Interviewer: What surface of the target does this nanobody cover?

Designer: The target is a DUF1330 domain-containing protein from Dietzia, and the nanobody lies across a helical stretch and a neighbouring strand. The structures and binding effects we discuss are computed, so they are plausible estimates and not measurements.

Interviewer: The target sequence is: MTVRLCVLLWPYPGREGALLRYENRVLPLIAEHGGTVCSRDQVLRESDADPSEVQRIDFPDARALDAFMSDPRRIRLEHEREASIARTDVLRLA

The starting nanobody is: QLQLVESGGGLVQPGGSLRLSCEASGFTDNDYYNYWYRQAPGKQRELVAFISSSGNTYYADSVKGRFTISRDNAKNTVYLQMNSLRPEDTAIYYCAKLGIPGRRWETYWGKGTPVTVSS

In silico complex, binder last:
Amino acid sequence: MTVRLCVLLWPYPGREGALLRYENRVLPLIAEHGGTVCSRDQVLRESDADPSEVQRIDFPDARALDAFMSDPRRIRLEHEREASIARTDVLRLA
Amino acid sequence: QLQLVESGGGLVQPGGSLRLSCEASGFTDNDYYNYWYRQAPGKQRELVAFISSSGNTYYADSVKGRFTISRDNAKNTVYLQMNSLRPEDTAIYYCAKLGIPGRRWETYWGKGTPVTVSS
Repeated sequence: MTVRLCVLLWPYPGREGALLRYENRVLPLIAEHGGTVCSRDQVLRESDADPSEVQRIDFPDARALDAFMSDPRRIRLEHEREASIARTDVLRLA
Repeated sequence: QLQLVESGGGLVQPGGSLRLSCEASGFTDNDYYNYWYRQAPGKQRELVAFISSSGNTYYADSVKGRFTISRDNAKNTVYLQMNSLRPEDTAIYYCAKLGIPGRRWETYWGKGTPVTVSS
């Protein structure tokens, strides 16, 4: 069953560049697990209440998502994620 | 309230073994990713082990072959079996859980359990 995600990302203040660098490194791994980054959009933020980035990501099934989450290259980047991204909301789409 | 409580730490001689436990409470029907981290005095916290919702594992090179992460979903507990312990394994060990309460992907941290490997 296809996994269709809408991902909303909030950087820590002053860490907007770090968020972009982290995402530039992690998102290419998605294709290696059969996923697709359908879109990646920067938000015209009115305040820190808004996310800075919105992503549409599809995986062919939950196993593919799990394989991506288990990728050692992604796991080694966890410290960069924790240092740059304050909040992540993920909506599962029908 | 969501909580993670580590136990099983202590003092052990080099070459010994310990099993750490991380009991989760307040978590119900969750598809979570589980981690063990450690932090030695004066050092940055480092990832030790990871287990995915489907059972895929990852280990830091420094512990590979000596440590095993596992879980018992019926008990909401994640374990770290630590064998062939060395003085450099001395640290406070933390469990962490990346989970999805509602739609927010959030990391929850335990308070830590100290491990000392010393002769």

Numbering runs sequentially along each chain, with no antibody scheme, and all mutations are in the binder. What happens with Arg104 to Asp, in the CDR3 loop?

Designer: Arg104 forms a salt bridge with target Asp89 and rests against target Arg87, despite their like charges. The variant is predicted to bind worse. Asp104 finds no steady partner, and binder Trp105 loses its backbone hydrogen bond to target Thr88. Losing the salt bridge probably outweighs any relief from repulsion.

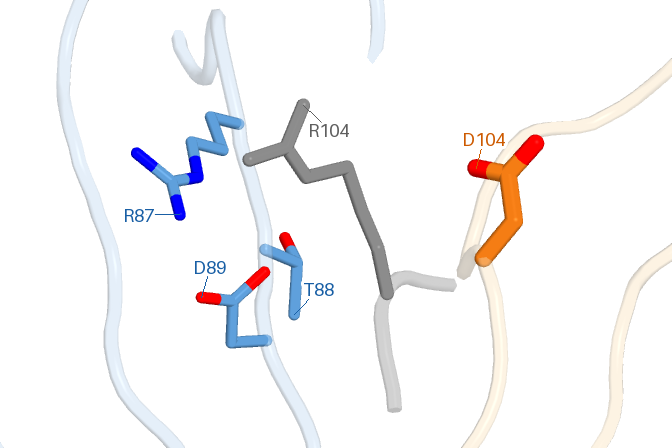
Arg104 to Asp near target Arg87, Thr88 and Asp89, with the old side chain gray, the new one orange and target residues blue. Here and below, any dashes link polar atoms that lie close in one sampled model; the text counts only contacts that most of the models share.

Interviewer: And its neighbour, Trp105 to Arg?

Designer: Besides that backbone bond, Trp105 lies against target Met69, Thr88 and Val90. Predicted binding is weaker. The arginine pairs with target Asp89 but sits near the positive Arg87 and gives up the tryptophan's contacts. A salt bridge seems a poor exchange for a ring spanning helix and strand.

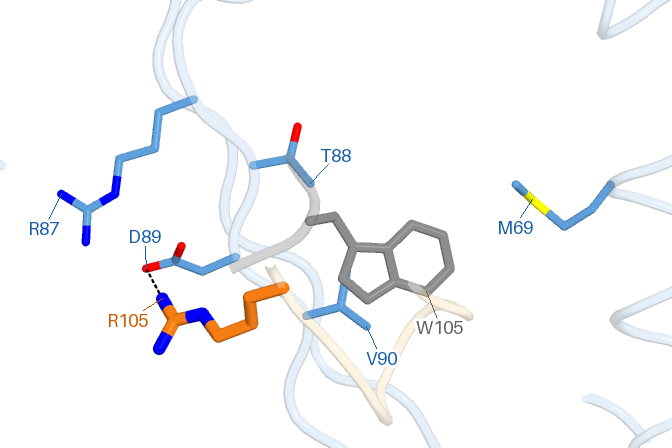
Trp105 to Arg, with target Met69 and Arg87 through Val90.

Interviewer: What about Ser54 to Phe, in CDR2?

Designer: Ser54 hydrogen-bonds to target Asp66. The modelled interface improves greatly, making this the running best. Phe54 covers target Ala62, Arg63 and Asp66, while its backbone bonds to Asp66. The ring likely buries more helix surface without sacrificing the polar link.

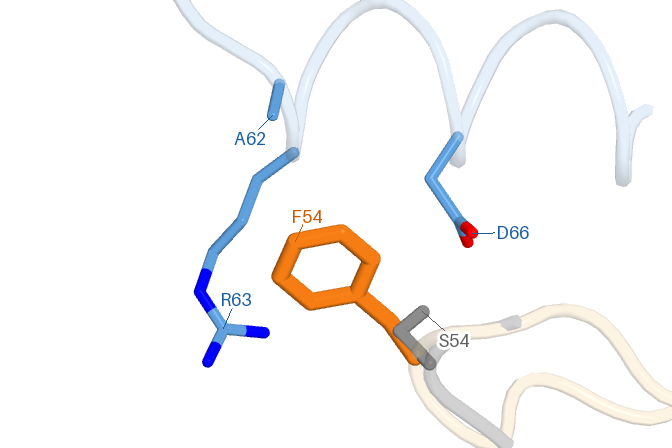
Ser54 to Phe, with target Ala62, Arg63 and Asp66.

Interviewer: How does Tyr33 to Leu fare together with Arg104 to Gln?

Designer: Tyr33, in CDR1, touches target Met69, and Arg104 has its bridge to Asp89. This pair is far inferior by the score. Leu33 still reaches Met69, but Gln104 holds no lasting contact, and binder Tyr35 no longer rests on target Glu78. The missing charge may contribute, though the two effects cannot be separated.

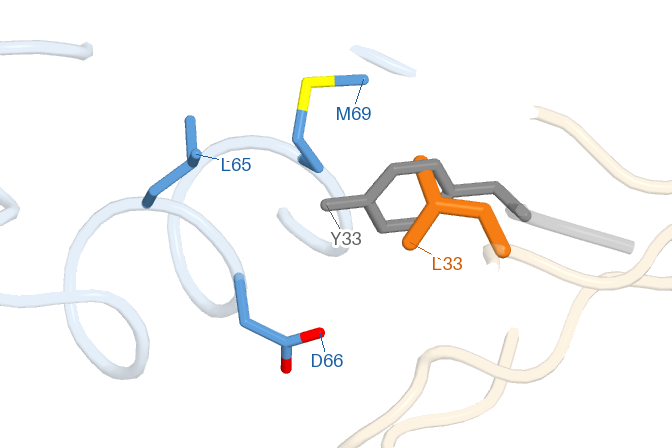
Tyr33 to Leu, with target Leu65, Asp66 and Met69.

Interviewer: And Arg104 to Leu alone?

Designer: That again replaces the side chain meeting target Arg87 and Asp89, and the modelled interface deteriorates. Leucine only grazes target Thr88, Asp89 and Val90. Acidic, neutral polar and hydrophobic replacements all lose the salt bridge, suggesting that positive charge matters here.

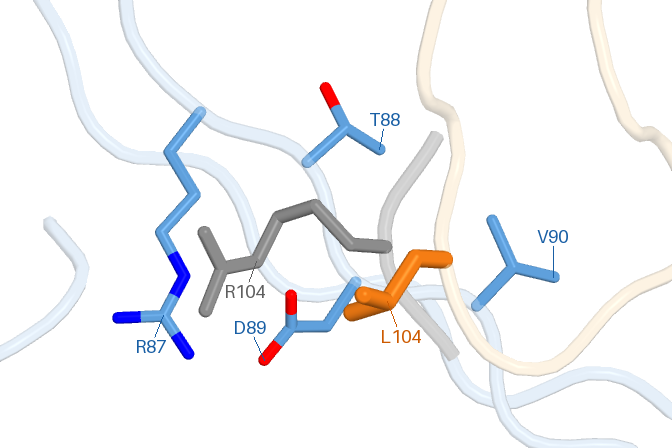
Arg104 to Leu, beside target Arg87 through Val90.

Interviewer: What comes of Phe50 to Met with Ser53 to Arg?

Designer: Both are in CDR2, where Phe50 sits against target Ser70 and Ile75 and Ser53 bonds to Asp66 through backbone and side chain. The variant is predicted to bind worse. Met50 touches target Met69 and Ser70, Arg53 trades the hydrogen bonds for a salt bridge, and binder Tyr35 loses Glu78. Either mutation could be responsible.

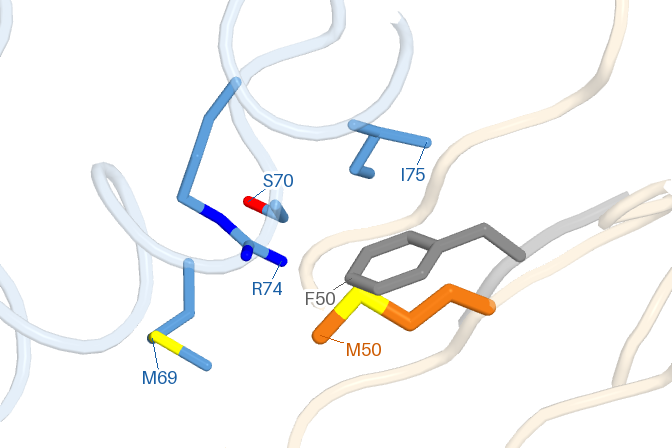
Phe50 to Met, with target Met69, Ser70, Arg74 and Ile75.

Interviewer: And Phe50 to Gln with Trp105 to Phe?

Designer: Phe50 has those same partners, while Trp105 in the running best touches target Met69, Arg81, Thr88 and Val90. Predicted binding is much weaker. Gln50 keeps only Ser70, Phe105 keeps everything except Arg81, and binder Tyr35 again loses Glu78. Reduced hydrophobic coverage at either site is a plausible cause.

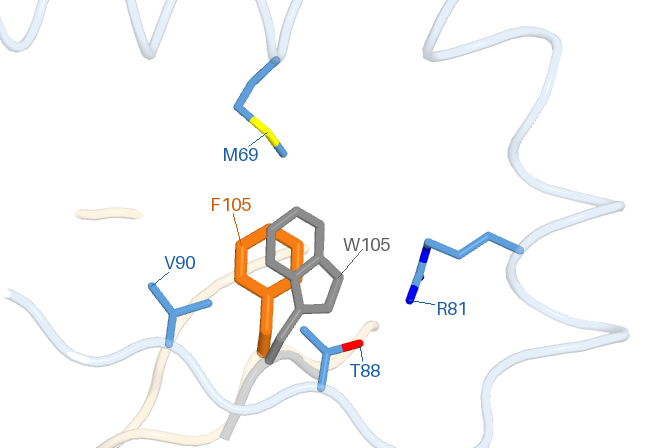
Trp105 to Phe, with target Met69, Arg81, Thr88 and Val90.

Interviewer: What about Tyr58 to Leu with Pro101 to Val?

Designer: Tyr58, in CDR2, lies on target Pro72 and Ile75, whereas Pro101, in CDR3, has no stable contact. The variant is superior by the score, and both mutations carry forward. Leu58 touches the same nonpolar pair, and Val101 also lacks a steady partner. The contacts explain neither the gain nor which mutation supplies it.

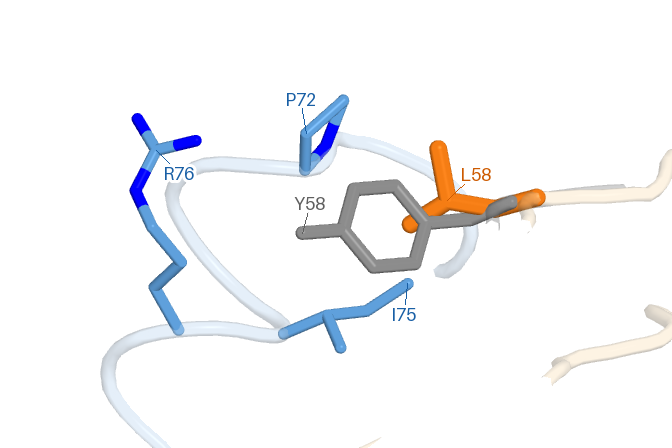
Tyr58 to Leu, with target Pro72, Ile75 and Arg76.

Interviewer: How about Tyr33 to Phe with Phe54 to Leu?

Designer: Tyr33 meets target Met69, and Phe54 covers Ala62, Arg63 and Asp66. The modelled interface deteriorates. Phe33 retains Met69, but Leu54 misses Ala62, and binder Ile100 loses target Val90. Leucine's shorter reach may matter, although the missing tyrosine hydroxyl could too.

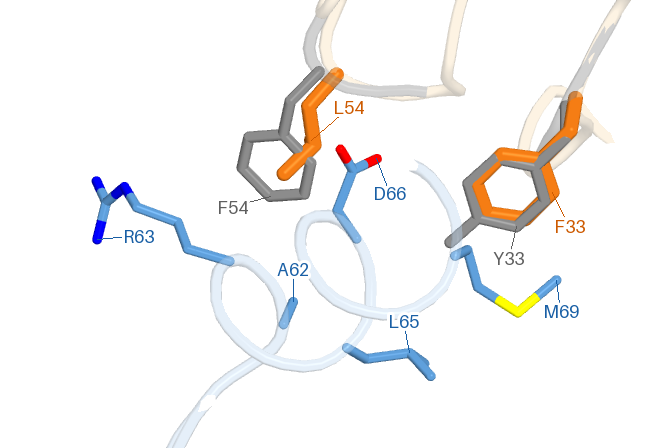
Phe54 to Leu and Tyr33 to Phe, with target Ala62, Arg63, Leu65, Asp66 and Met69.

Interviewer: And Phe54 to Val by itself?

Designer: Here only the ring over target Ala62, Arg63 and Asp66 is replaced. The variant is predicted to bind far worse. Valine touches just Asp66, without the backbone hydrogen bond, so it appears too short to cover this patch.

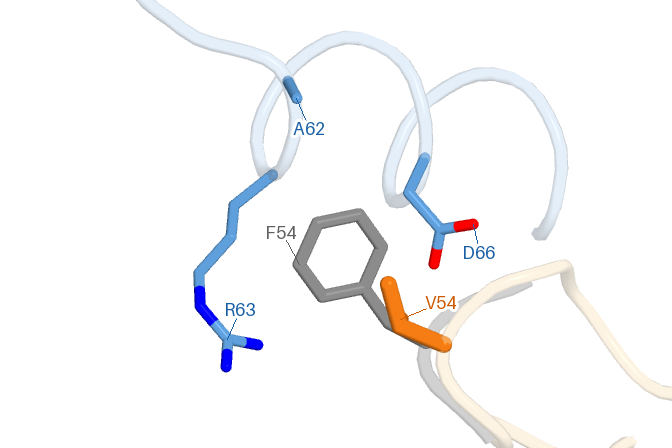
Phe54 to Val, with target Ala62, Arg63 and Asp66.

Interviewer: What does Phe54 to Arg do alongside Thr107 to Val?

Designer: Phe54 covers that same patch, while Thr107, in CDR3, only brushes target Glu82. The result is inferior by the score. Arg54 keeps Arg63, Asp66 and the backbone bond but misses Ala62. Val107 skims target Glu78 and Glu82, and binder Leu58 loses Ile75. This fits a preference for a ring reaching Ala62, without isolating it.

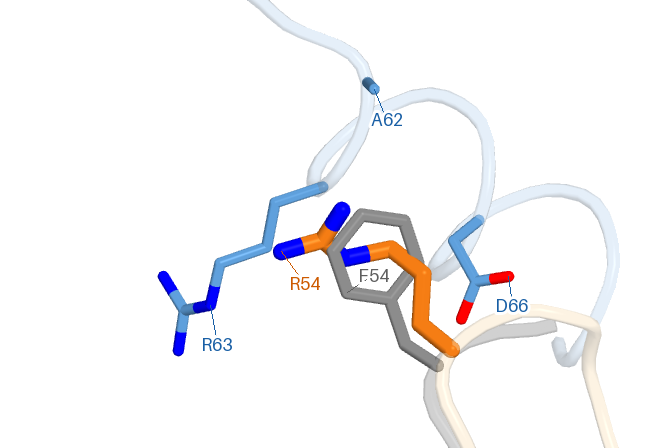
Phe54 to Arg, with target Ala62, Arg63 and Asp66.

Interviewer: And Phe50 to Met on its own?

Designer: The phenylalanine rests on target Ser70 and Ile75, and without it predicted binding is much weaker. Met50 holds only Ser70. Binder Leu58 also loses Ile75, and Tyr35 loses Glu78, despite new packing elsewhere on target Asp66 and Met69. The rigid ring may support its neighbours in a way that flexible methionine cannot.

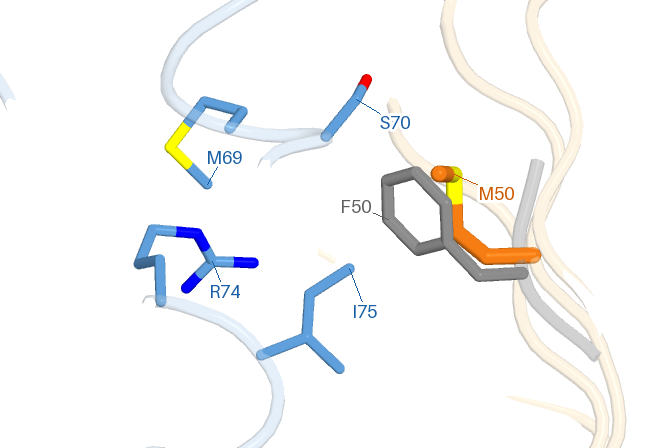
Phe50 to Met, near target Met69, Ser70, Arg74 and Ile75.

Interviewer: What about Leu98 to Gln, in CDR3?

Designer: Leu98 makes only glancing contact with target Met69, Arg74 and Glu78. This variant is predicted to bind better and becomes the running best. Gln98 hydrogen-bonds to Glu78, which binder Tyr35 releases, and binder Tyr33 gains a bond to Asp66. An amide probably suits these charged surroundings better than a loosely packed leucine.

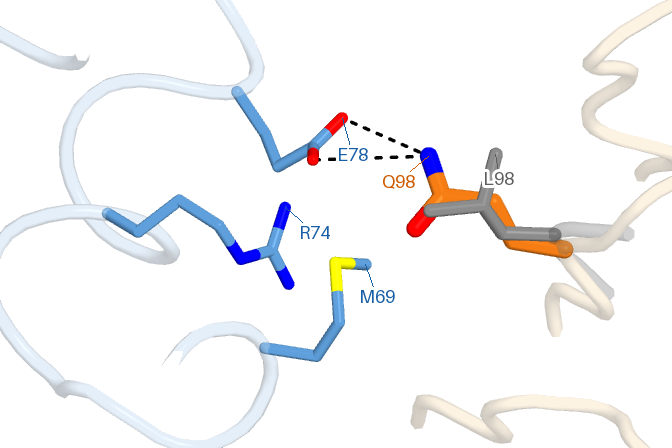
Leu98 to Gln, with target Met69, Arg74 and Glu78.

Interviewer: How does Phe50 to Ile fare with Ile100 to Leu?

Designer: Phe50 contacts target Ser70 and Ile75, and Ile100, in CDR3, contacts Val90. The modelled interface deteriorates. Those contacts survive, and Ile50 adds target Pro72, but hydrogen bonds rearrange. Binder Tyr37 gains one to the Ile75 backbone, while Tyr33 and Asn56 lose theirs to Asp66 and Tyr35 loses its bond to Arg74. The altered shapes may shift how the binder sits.

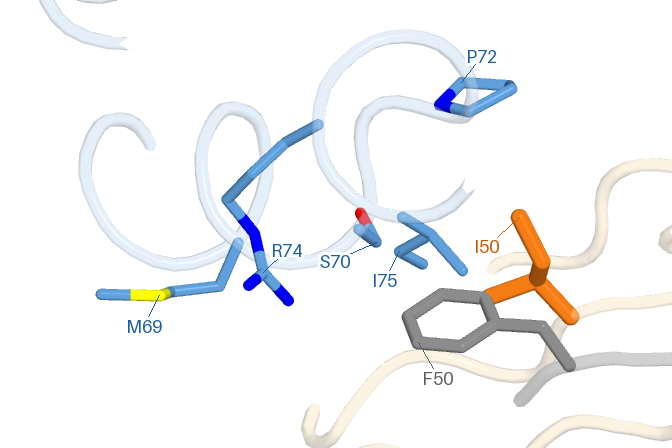
Phe50 to Ile, with target Met69, Ser70, Pro72, Arg74 and Ile75.

Interviewer: And Ser52 to Tyr, in CDR2?

Designer: Ser52 hydrogen-bonds to target Asp66. By the score, the variant is far inferior. Tyrosine bonds to Asp66 and leans on it, but binder Ser53 loses its bonds there, and framework Arg45 loses a salt bridge to target Glu82. The bulky ring likely crowds a site that fits serine.

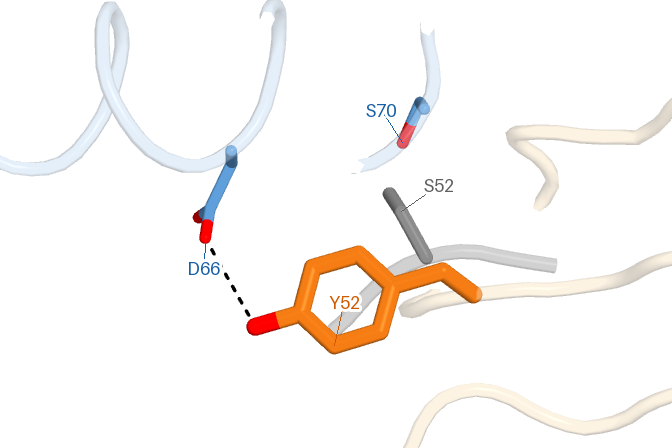
Ser52 to Tyr, with target Asp66 and Ser70.

Interviewer: What happens with Phe50 to Leu and Ile100 to Pro?

Designer: Phe50 again starts on target Ser70 and Ile75, and Ile100 on Val90. Predicted binding is far weaker. Leu50 keeps only Ile75, and Pro100 has no consistent contact. Binder Phe54 loses its backbone bond to Asp66, and Arg104 its bridge to Asp89. Proline may distort CDR3, though losing the ring could also account for the drop.

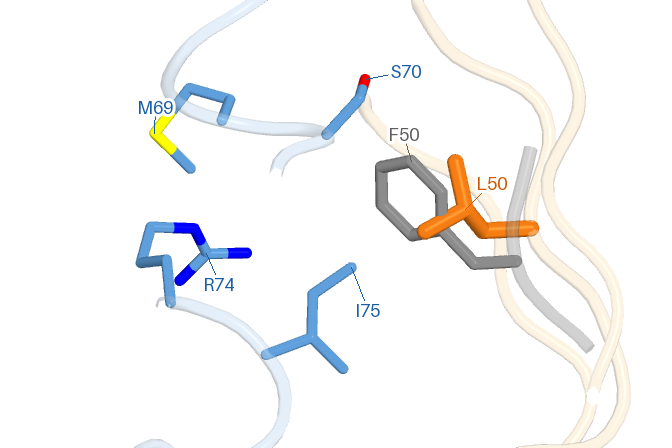
Phe50 to Leu, with target Met69, Ser70, Arg74 and Ile75.

Interviewer: Which design ranks highest overall?

Designer: The one combining Ser54 to Phe, Tyr58 to Leu, Leu98 to Gln and Pro101 to Val. It is predicted to bind far better than the start, with a confidently modelled interface.

Its sequence is: QLQLVESGGGLVQPGGSLRLSCEASGFTDNDYYNYWYRQAPGKQRELVAFISSFGNTLYADSVKGRFTISRDNAKNTVYLQMNSLRPEDTAIYYCAKQGIVGRRWETYWGKGTPVTVSS

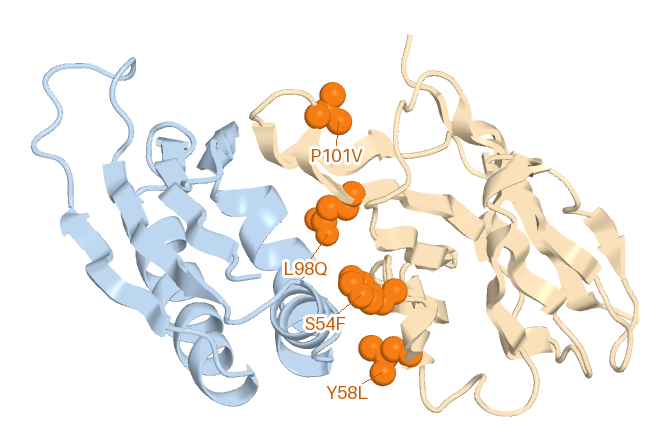
The whole final complex, with the target pale blue, the binder pale orange and side chains that differ from the start as orange spheres.

Interviewer: So what does this target want from a binder?

Designer: On the helices, the predictions favor aromatic rings at binder positions 54 and 50, the first over target Ala62, Arg63 and Asp66 and the second against Ser70 and Ile75. They favor small hydrogen-bonding residues around target Asp66, supplied by binder Ser52, Ser53 and Asn56, and a polar side chain at 98 facing target Glu78.

Along the strand, they favor binder Arg104 opposite target Asp89 and Trp105 reaching across to Met69, with backbone bonds from Arg103 and Trp105 to target Val90 and Thr88. Binder Leu58 and Val101 are supported only as a pair, and Tyr33 and Ile100 never change alone, so their individual roles are less certain.

The things to avoid, on these predictions, are nonaromatic replacements at 50, 54 or 105, a bulky residue at 52, and loss of the positive charge at 104.